# Side-chain swaps in a minibinder against gamma-glutamylcyclotransferase

The target was gamma-glutamylcyclotransferase from an Acidobacteriota bacterium.

Target sequence: MHPDPGYILFYGTLMSGFALRRRTAIDALLRYVGRGSVRGALFDLGPYPAAVRAEGTVRGEVYAVTDPAALLPLVDAVECYLPDDPARSEYIRAPAPVAVEGGPDRTAWIYYYAQPLAGAAWIPSGDYREYIIRTRRRPSPLGASGGPRTAL

Starting binder sequence: SKEEEIDDEAAFGILVYLFNAQRKTKSIPTLKEIKQGLEDAIEAMKSLSDDAYIQLSKIARKMFKVVEEKIAREEAKQ

In silico complex, binder last:
């Protein structure tokens, strides 16, 4: 059985305050509920993190999804989730139980990384925002060969 | 001011459109057009601020790889 969650948990670069979140313009489709957590382990891929099904805790932001028909195709595209071809998806969207700070537990959509981790560094705290702040590491641009313009 | 500028919202909308278009087809010629569209979008996005270009080009390059791999899979079926 596949309950349709009315919530989504973001644990990476789609959280509030991240540049990618602003560039996707999805705020009107979300209502912030609070901080939350889900079972799993978090890894640093370089440009963004990967949550995998494993023991541990991944921390993030929980939002109510007011229009899933509008929101989910946008986020699926950003995450390169291919419902018809999961083996080729970078992330897979799945429901999971999430604990919400100061509120009831919810079932929420989460994007689990679906490709090899290839030596990605483990983030023991499961908290990507804390990790970036502590290490002073920004989500990096695509690798050096991507040739991005210098930031102004 | 340049008349050919696009903004962030338009750029993201183009990427999502192209990604969804590739999901709807197995036509190799159409997939190659979509791949070219992604390249054209990356080029057009160079007119955005550096931050917008960096973030949106990350998405575009991931989508490009998905389309390239799909083309290869469809070609292997012929």
């Amino acid at each position: 059985m596949h309950p349709d969650p009315g919530y989504i948990l973001f644990y990476g670069t789609l959280m509030s305050g991240f540049a990618l979140r602003r560039r996707t313009a999805i705020d009107a489709l979300l209502r912030y509920v609070g901080r939350g957590s889900v079972r799993g382990a978090l890894f640093d891929l370089g440009p963004y993190p990967a949550a995998v099904r494993a023991e541990g805790t991944v921390r993030g932001e929980v939002y109510a999804v007011t229009d899933p028909a509008a929101l989910l195709p946008l986020v699926d595209a950003v995450e390169c989730y291919l419902p018809d071809d999961p083996a080729r998806s970078e992330y897979i969207r799945a429901p999971a139980p999430v604990a919400v700070e100061g509120g009831p537990d919810r079932t929420a959509w989460i994007y689990y990384y679906a490709q090899p981790l290839a030596g990605a560094a483990w983030i023991p705290s499961g908290d990507y925002r804390e990790y970036i702040i502590r290490t002073r590491r920004r989500p990096s641009p695509l690798g050096a060969s991507g040739g991005p313009r210098t930031a102004l | 001011s340049k008349e050919e500028e696009i903004d962030d919202e338009a750029a993201f909308g183009i990427l999502v459109y192209l990604f969804n278009a590739q999901r709807k087809t197995k036509s190799i010629p159409t997939l190659k057009e979509i791949k070219q569209g992604l390249e054209d979008a990356i080029e057009a996005m160079k007119s955005l601020s550096d931050d917008a270009y960096i973030q949106l080009s990350k998405i575009a390059r991931k989508m490009f790889k998905v389309v390239e791999e799909k083309i290869a899979r469809e070609e292997a079926k012929q």

Every structure here was modeled, and every binding effect is a prediction, not a measurement.

## 1. D8->T and I54->M

When D8->T and I54->M were applied, predicted binding went down, so the starting binder remained the parent sequence, the best so far. Threonine still touched target R23 but lost the salt bridge, while position 54 moved from target P148 to P47. The binder shifted, and its D51 and A52 also let go of target R23.

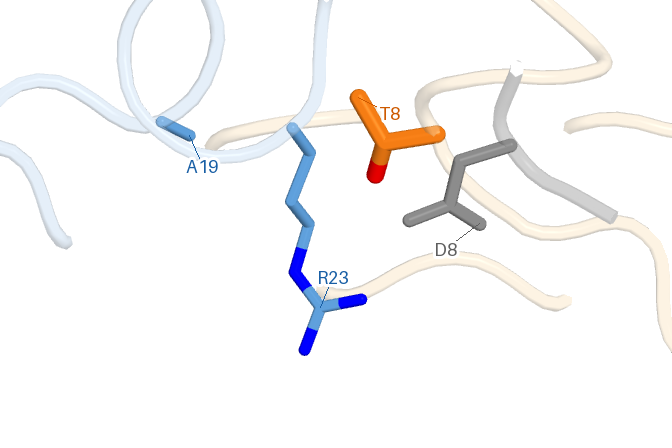
D8->T near target A19 and R23, with the old side chain gray, the new one orange and target residues blue. The close-ups each come from a single predicted structure, whose polar contacts are dashed; the text goes by what most predictions agree on, which may be fewer bonds.

## 2. L48->I and Q55->D

L48->I with Q55->D was predicted to leave the binder holding far less tightly. Loop residue L48 had no lasting target contact, whereas Q55, on helix 3, lay against target A19, L20 and R23. A short, charged aspartate may suit that partly nonpolar patch poorly, but the mutant could not be placed reliably.

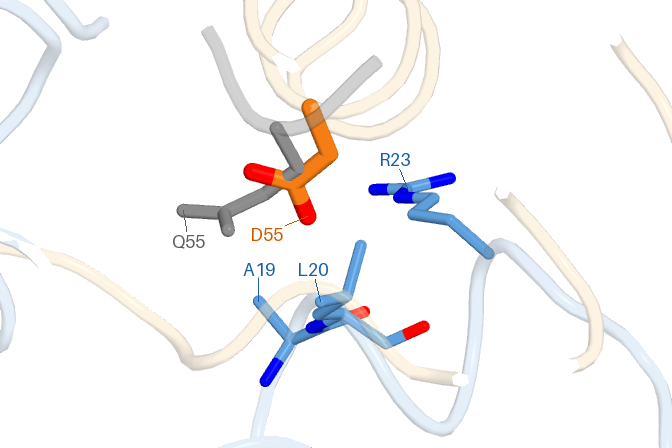
Q55->D overlaid on the parent pose, near target A19, L20 and R23.

## 3. R61->L

Under R61->L, the modeled interface became far weaker, with no dependable binding arrangement. Binder R61, on helix 3, had made no consistent target contact, so the contacts did not explain the loss.

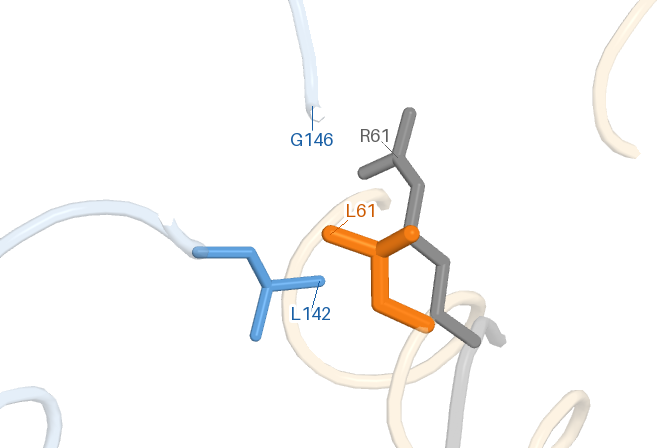
R61->L overlaid on the parent pose, near target L142 and G146.

## 4. E9->L and A52->D

When we introduced E9->L and A52->D, we saw far looser predicted binding and no trustworthy pose. E9, on helix 1, had grazed target A25, and A52, on helix 3, had rested against target R23. Aspartate may have crowded that arginine despite the complementary charge, though neither swap was isolated.

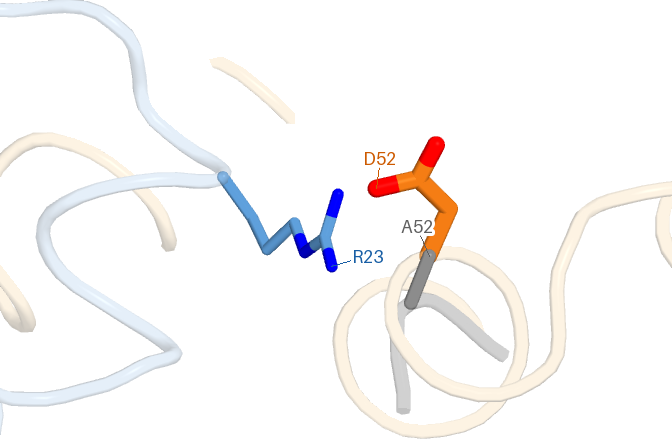
A52->D overlaid on the parent pose, beside target R23.

## 5. R23->Q and R73->E

With R23->Q and R73->E applied to the binder, predicted binding went up sharply, and both entered the parent sequence. Binder Q23 kept target L82 but released P83. R73 had paired with target D85 while sitting near the like charge of target R88. E73 formed a salt bridge with R88 instead, and binder K70 settled against the same arginine. Turning repulsion into attraction plausibly helped, although the swaps shared the credit.

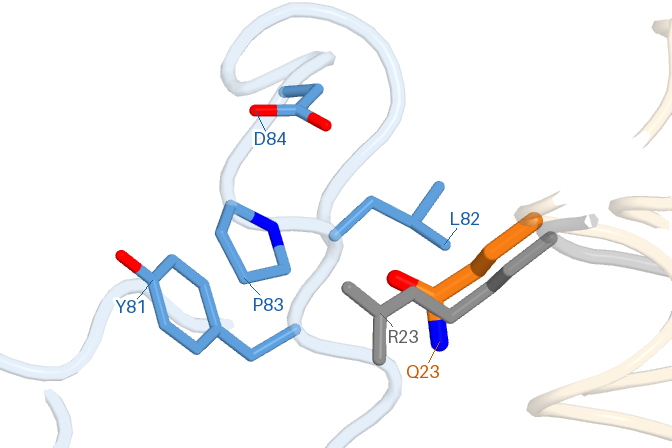
Binder R23->Q near target Y81, L82, P83 and D84.

## 6. Q22->S and K58->M

Q22->S with K58->M was expected to leave the binder attached far less tightly. Serine lost Q22's faint contact with target L82, while position 58 moved from target L152 to P47 and Y48. Binder E69 replaced K70 against target R88. These modest changes did not readily explain the drop.

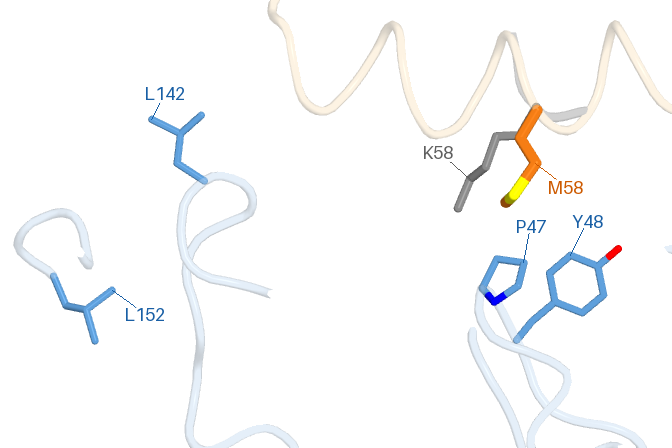
K58->M near target P47, Y48, L142 and L152.

## 7. D51->E and Q55->D

Under D51->E and Q55->D, the predicted interface became much weaker and its geometry uncertain. Binder D51 had formed a salt bridge with target R23, and Q55 had covered target A19, L20 and R23. Glutamate preserved the charge at 51, which pointed to its extra length or, again, to aspartate at 55.

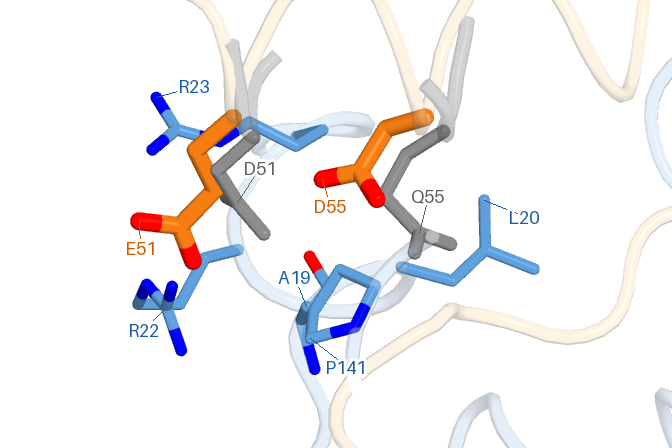
Q55->D and D51->E overlaid on the parent pose, near target A19, L20, R22 and R23.

## 8. S49->T and V66->I

Introducing S49->T and V66->I gave much looser computed binding, in a different pose. Loop residue S49 had brushed target R23, and V66, on helix 3, had leaned on target L82. Neither replacement held a contact, suggesting that one added carbon at either site, or both, disturbed the fit.

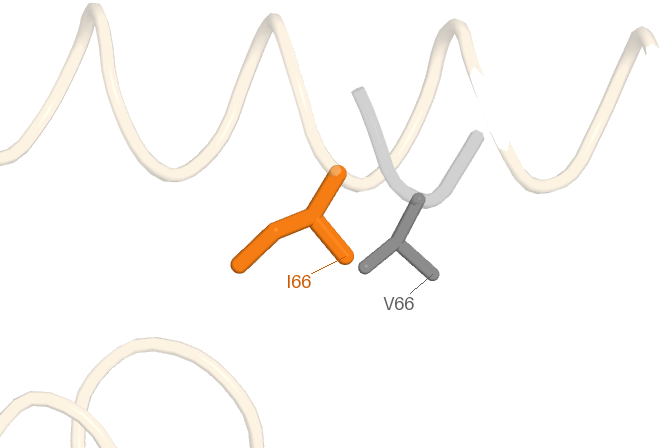
V66->I, with the parent binder overlaid on the new pose and no target residue close enough to draw.

## 9. D51->Q and Q55->F

When D51->Q and Q55->F were applied, predicted binding fell steeply, and no reliable pose emerged. Glutamine removed the charge that had paired with target R23. Phenylalanine may also have been too bulky for Q55's place against target A19, L20 and R23.

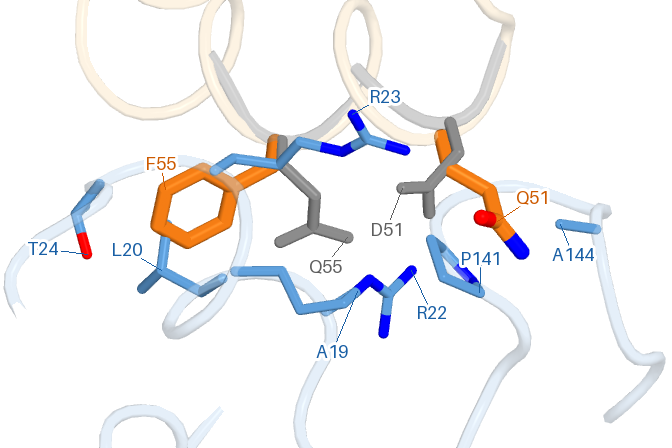
Q55->F and D51->Q overlaid on the parent pose, near target A19, L20, R22, R23 and T24.

## 10. A52->Q

A52->Q was predicted to leave the binder gripping far less tightly. Both side chains lay against target R23, so no lost contact accounted for this. Together with mutant 4, it suggested that this close approach needed a small residue.

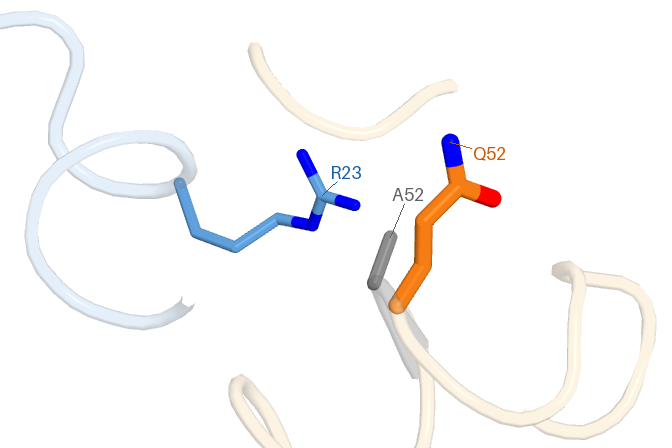
A52->Q beside target R23.

## 11. D50->E and F64->I

Under D50->E and F64->I, the modeled interface became stronger, and both joined the parent sequence. Neither helix 3 position steadily touched the target before or after, so contacts offered no explanation. An effect on the binder's own helix stability or packing was possible.

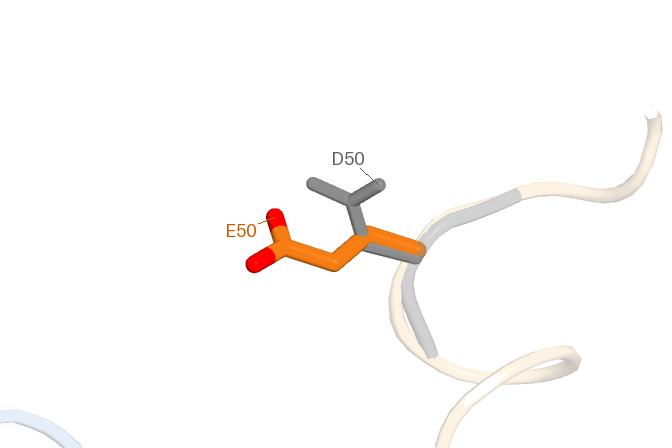
D50->E, with no target residue close enough to draw.

## 12. L56->P

When we introduced L56->P, we saw far looser predicted binding and no credible placement. The leucine had pressed against target R23. Proline lacks the backbone NH needed for helical hydrogen bonding and probably distorted helix 3.

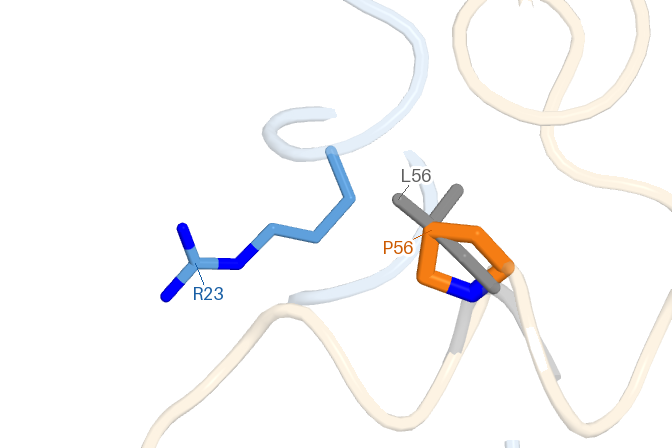
L56->P overlaid on the parent pose, beside target R23.

## 13. D8->L and K70->E

With D8->L and K70->E applied, computed binding went far down, and the pose became uncertain. D8 had formed a salt bridge with target R23, and K70 had lain along target R88. Losing the acid at 8 echoed mutant 1, but K70->E could also have contributed.

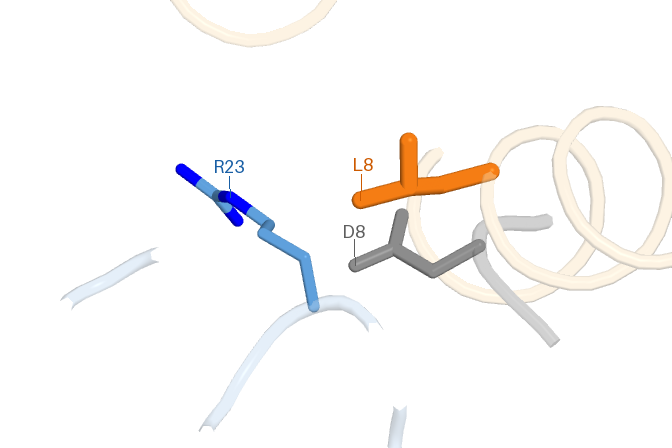
D8->L beside target R23.

## 14. E73->W

E73->W was expected to leave the binder holding less tightly. The salt bridge to target R88 gave way to a glancing tryptophan contact. This supported the idea that negative charge mattered more than bulk here.

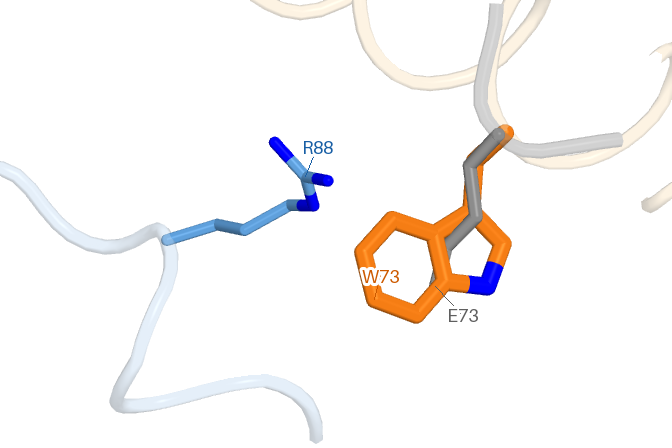
E73->W beside target R88.

## 15. K58->V and M63->V

Under K58->V and M63->V, the predicted interface became far weaker, without a settled pose. K58 had skimmed target P47, and M63 had reached target A77. Two short, beta-branched valines may have cost helix 3 both reach and stability.

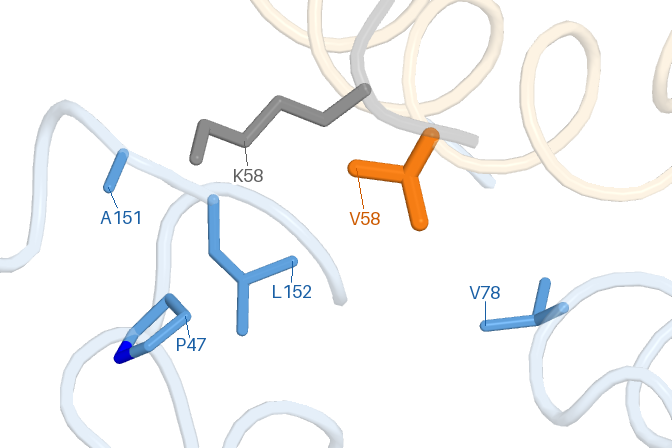
K58->V overlaid on the parent pose, near target P47, V78, A151 and L152.

## 16. K58->M

Introducing K58->M alone gave tighter predicted binding, and it entered the parent sequence. Where lysine had only grazed target P47, the flexible, nonpolar methionine lay against both P47 and Y48. Binder D8 added packing with target R23, and binder E9 with target A25. Binder Q55 traded its packing against target A19 and R23 for a hydrogen bond to R23, which binder L56 no longer touched. In hindsight, Q22->S was the likelier problem in mutant 6, although the parent sequence had since changed.

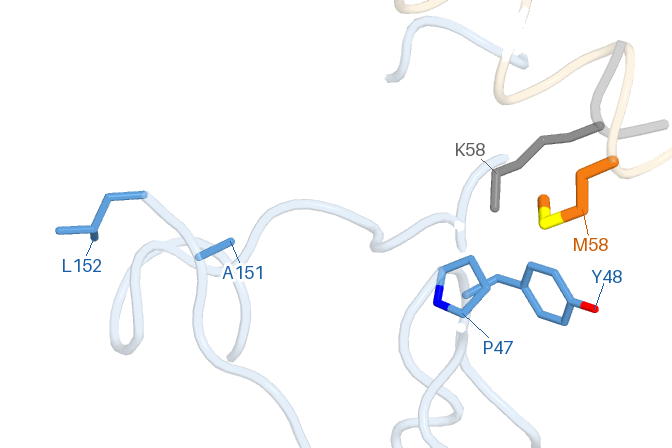
K58->M near target P47, Y48, A151 and L152.

## 17. D8->H and E9->D

When D8->H and E9->D were applied, predicted binding went down. Histidine offered a hydrogen bond to target R23 in place of salt bridges to R22 and R23, and the shorter D9 scarcely reached target A25. Binder Q55 and K62 lost hydrogen bonds to target R23 and Y48, respectively. New packing by binder Q55 and I59 apparently did not compensate.

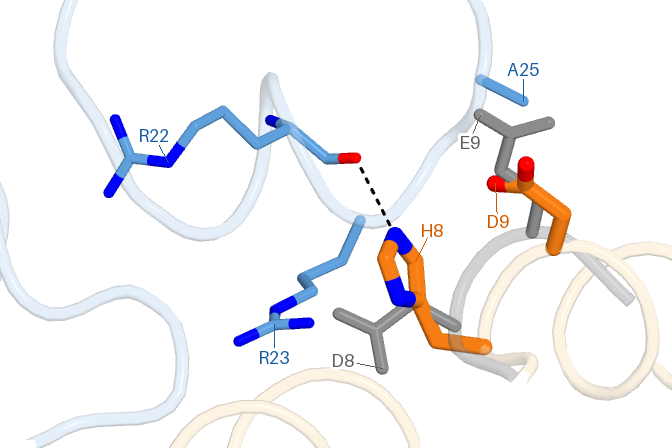
D8->H and E9->D near target R22, R23 and A25.

## 18. A52->W and E69->Q

A52->W with E69->Q was predicted to leave the binder attached much less tightly, in no dependable orientation. Tryptophan probably overfilled alanine's space beside target R23, while glutamine removed the charge behind E69's salt bridge to target R88.

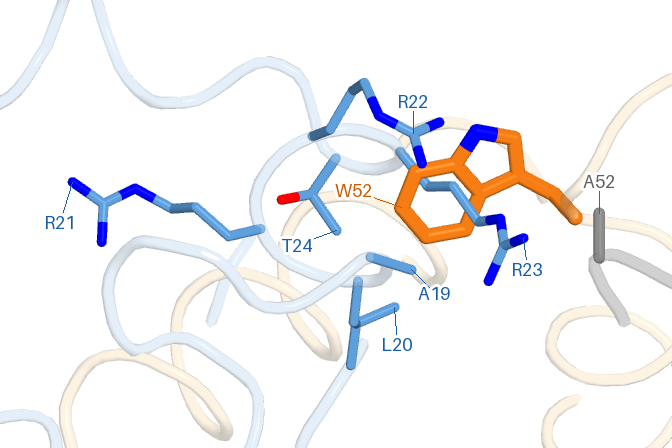
A52->W overlaid on the parent pose, near target A19 through T24.

## 19. F19->V and A52->D

Under F19->V and A52->D, the modeled interface became far weaker. On helix 1, F19 had spanned target A77, C80 and L82, but valine reached only A77. D52 gained a salt bridge to target R23, yet the pose shifted and binder D51 and Q55 lost their polar bonds to that arginine. Lost aromatic coverage, crowding at 52 or both may have been responsible.

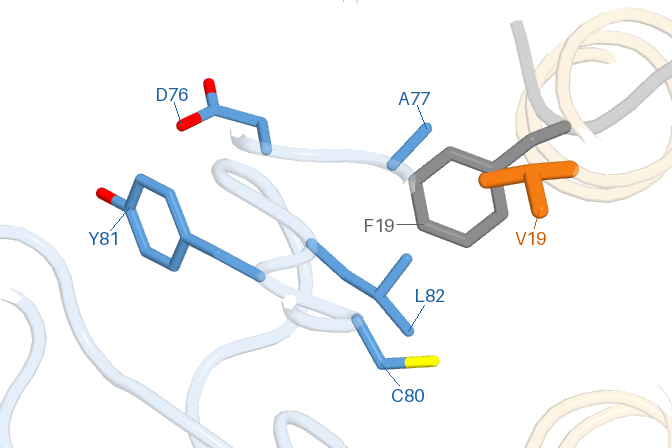
F19->V near target D76, A77, C80, Y81 and L82.

## The resulting design and the target's preferences

Mutant 16 was the best overall, with far better predicted binding than the start. It carried binder swaps R23->Q, D50->E, K58->M, F64->I and R73->E.

Final binder sequence: SKEEEIDDEAAFGILVYLFNAQQKTKSIPTLKEIKQGLEDAIEAMKSLSEDAYIQLSMIARKMIKVVEEKIAEEEAKQ

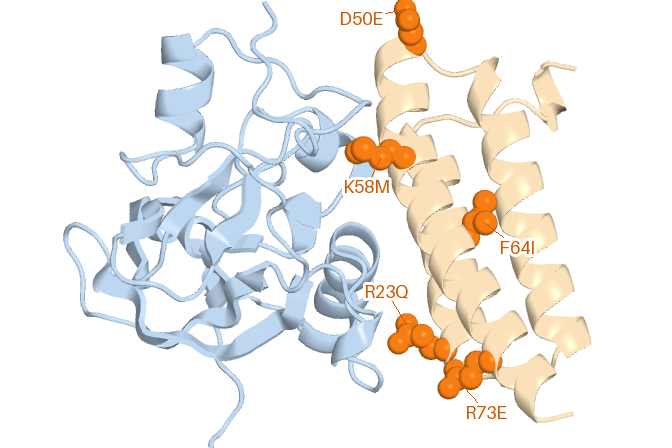
The final complex, with the target pale blue, the binder pale orange and side chains that differ from the start as orange spheres.

The predictions favored acidic binder residues facing the target's arginines: D8 at R22 and R23, D51 at R23, and E69 and E73 at R88. Around target R23, they also favored a small alanine at binder position 52 and a hydrogen-bonding glutamine at 55. Much of this evidence came from paired swaps.

Elsewhere, they favored nonpolar binder side chains that fitted the target surface: F19 across A77, C80 and L82, M58 on P47 and Y48, M63 on A77, and V66 on L82. Binder F12 and V16 added packing around target L74, and binder K62 engaged target Y48 and E90, although those three positions were never varied.

The predictions disfavored removing the interface acids, enlarging binder residue 52, shrinking the nonpolar contacts or putting proline in helix 3. They also favored keeping binder R61, whose replacement by leucine was costly even though it had no steady partner on the target.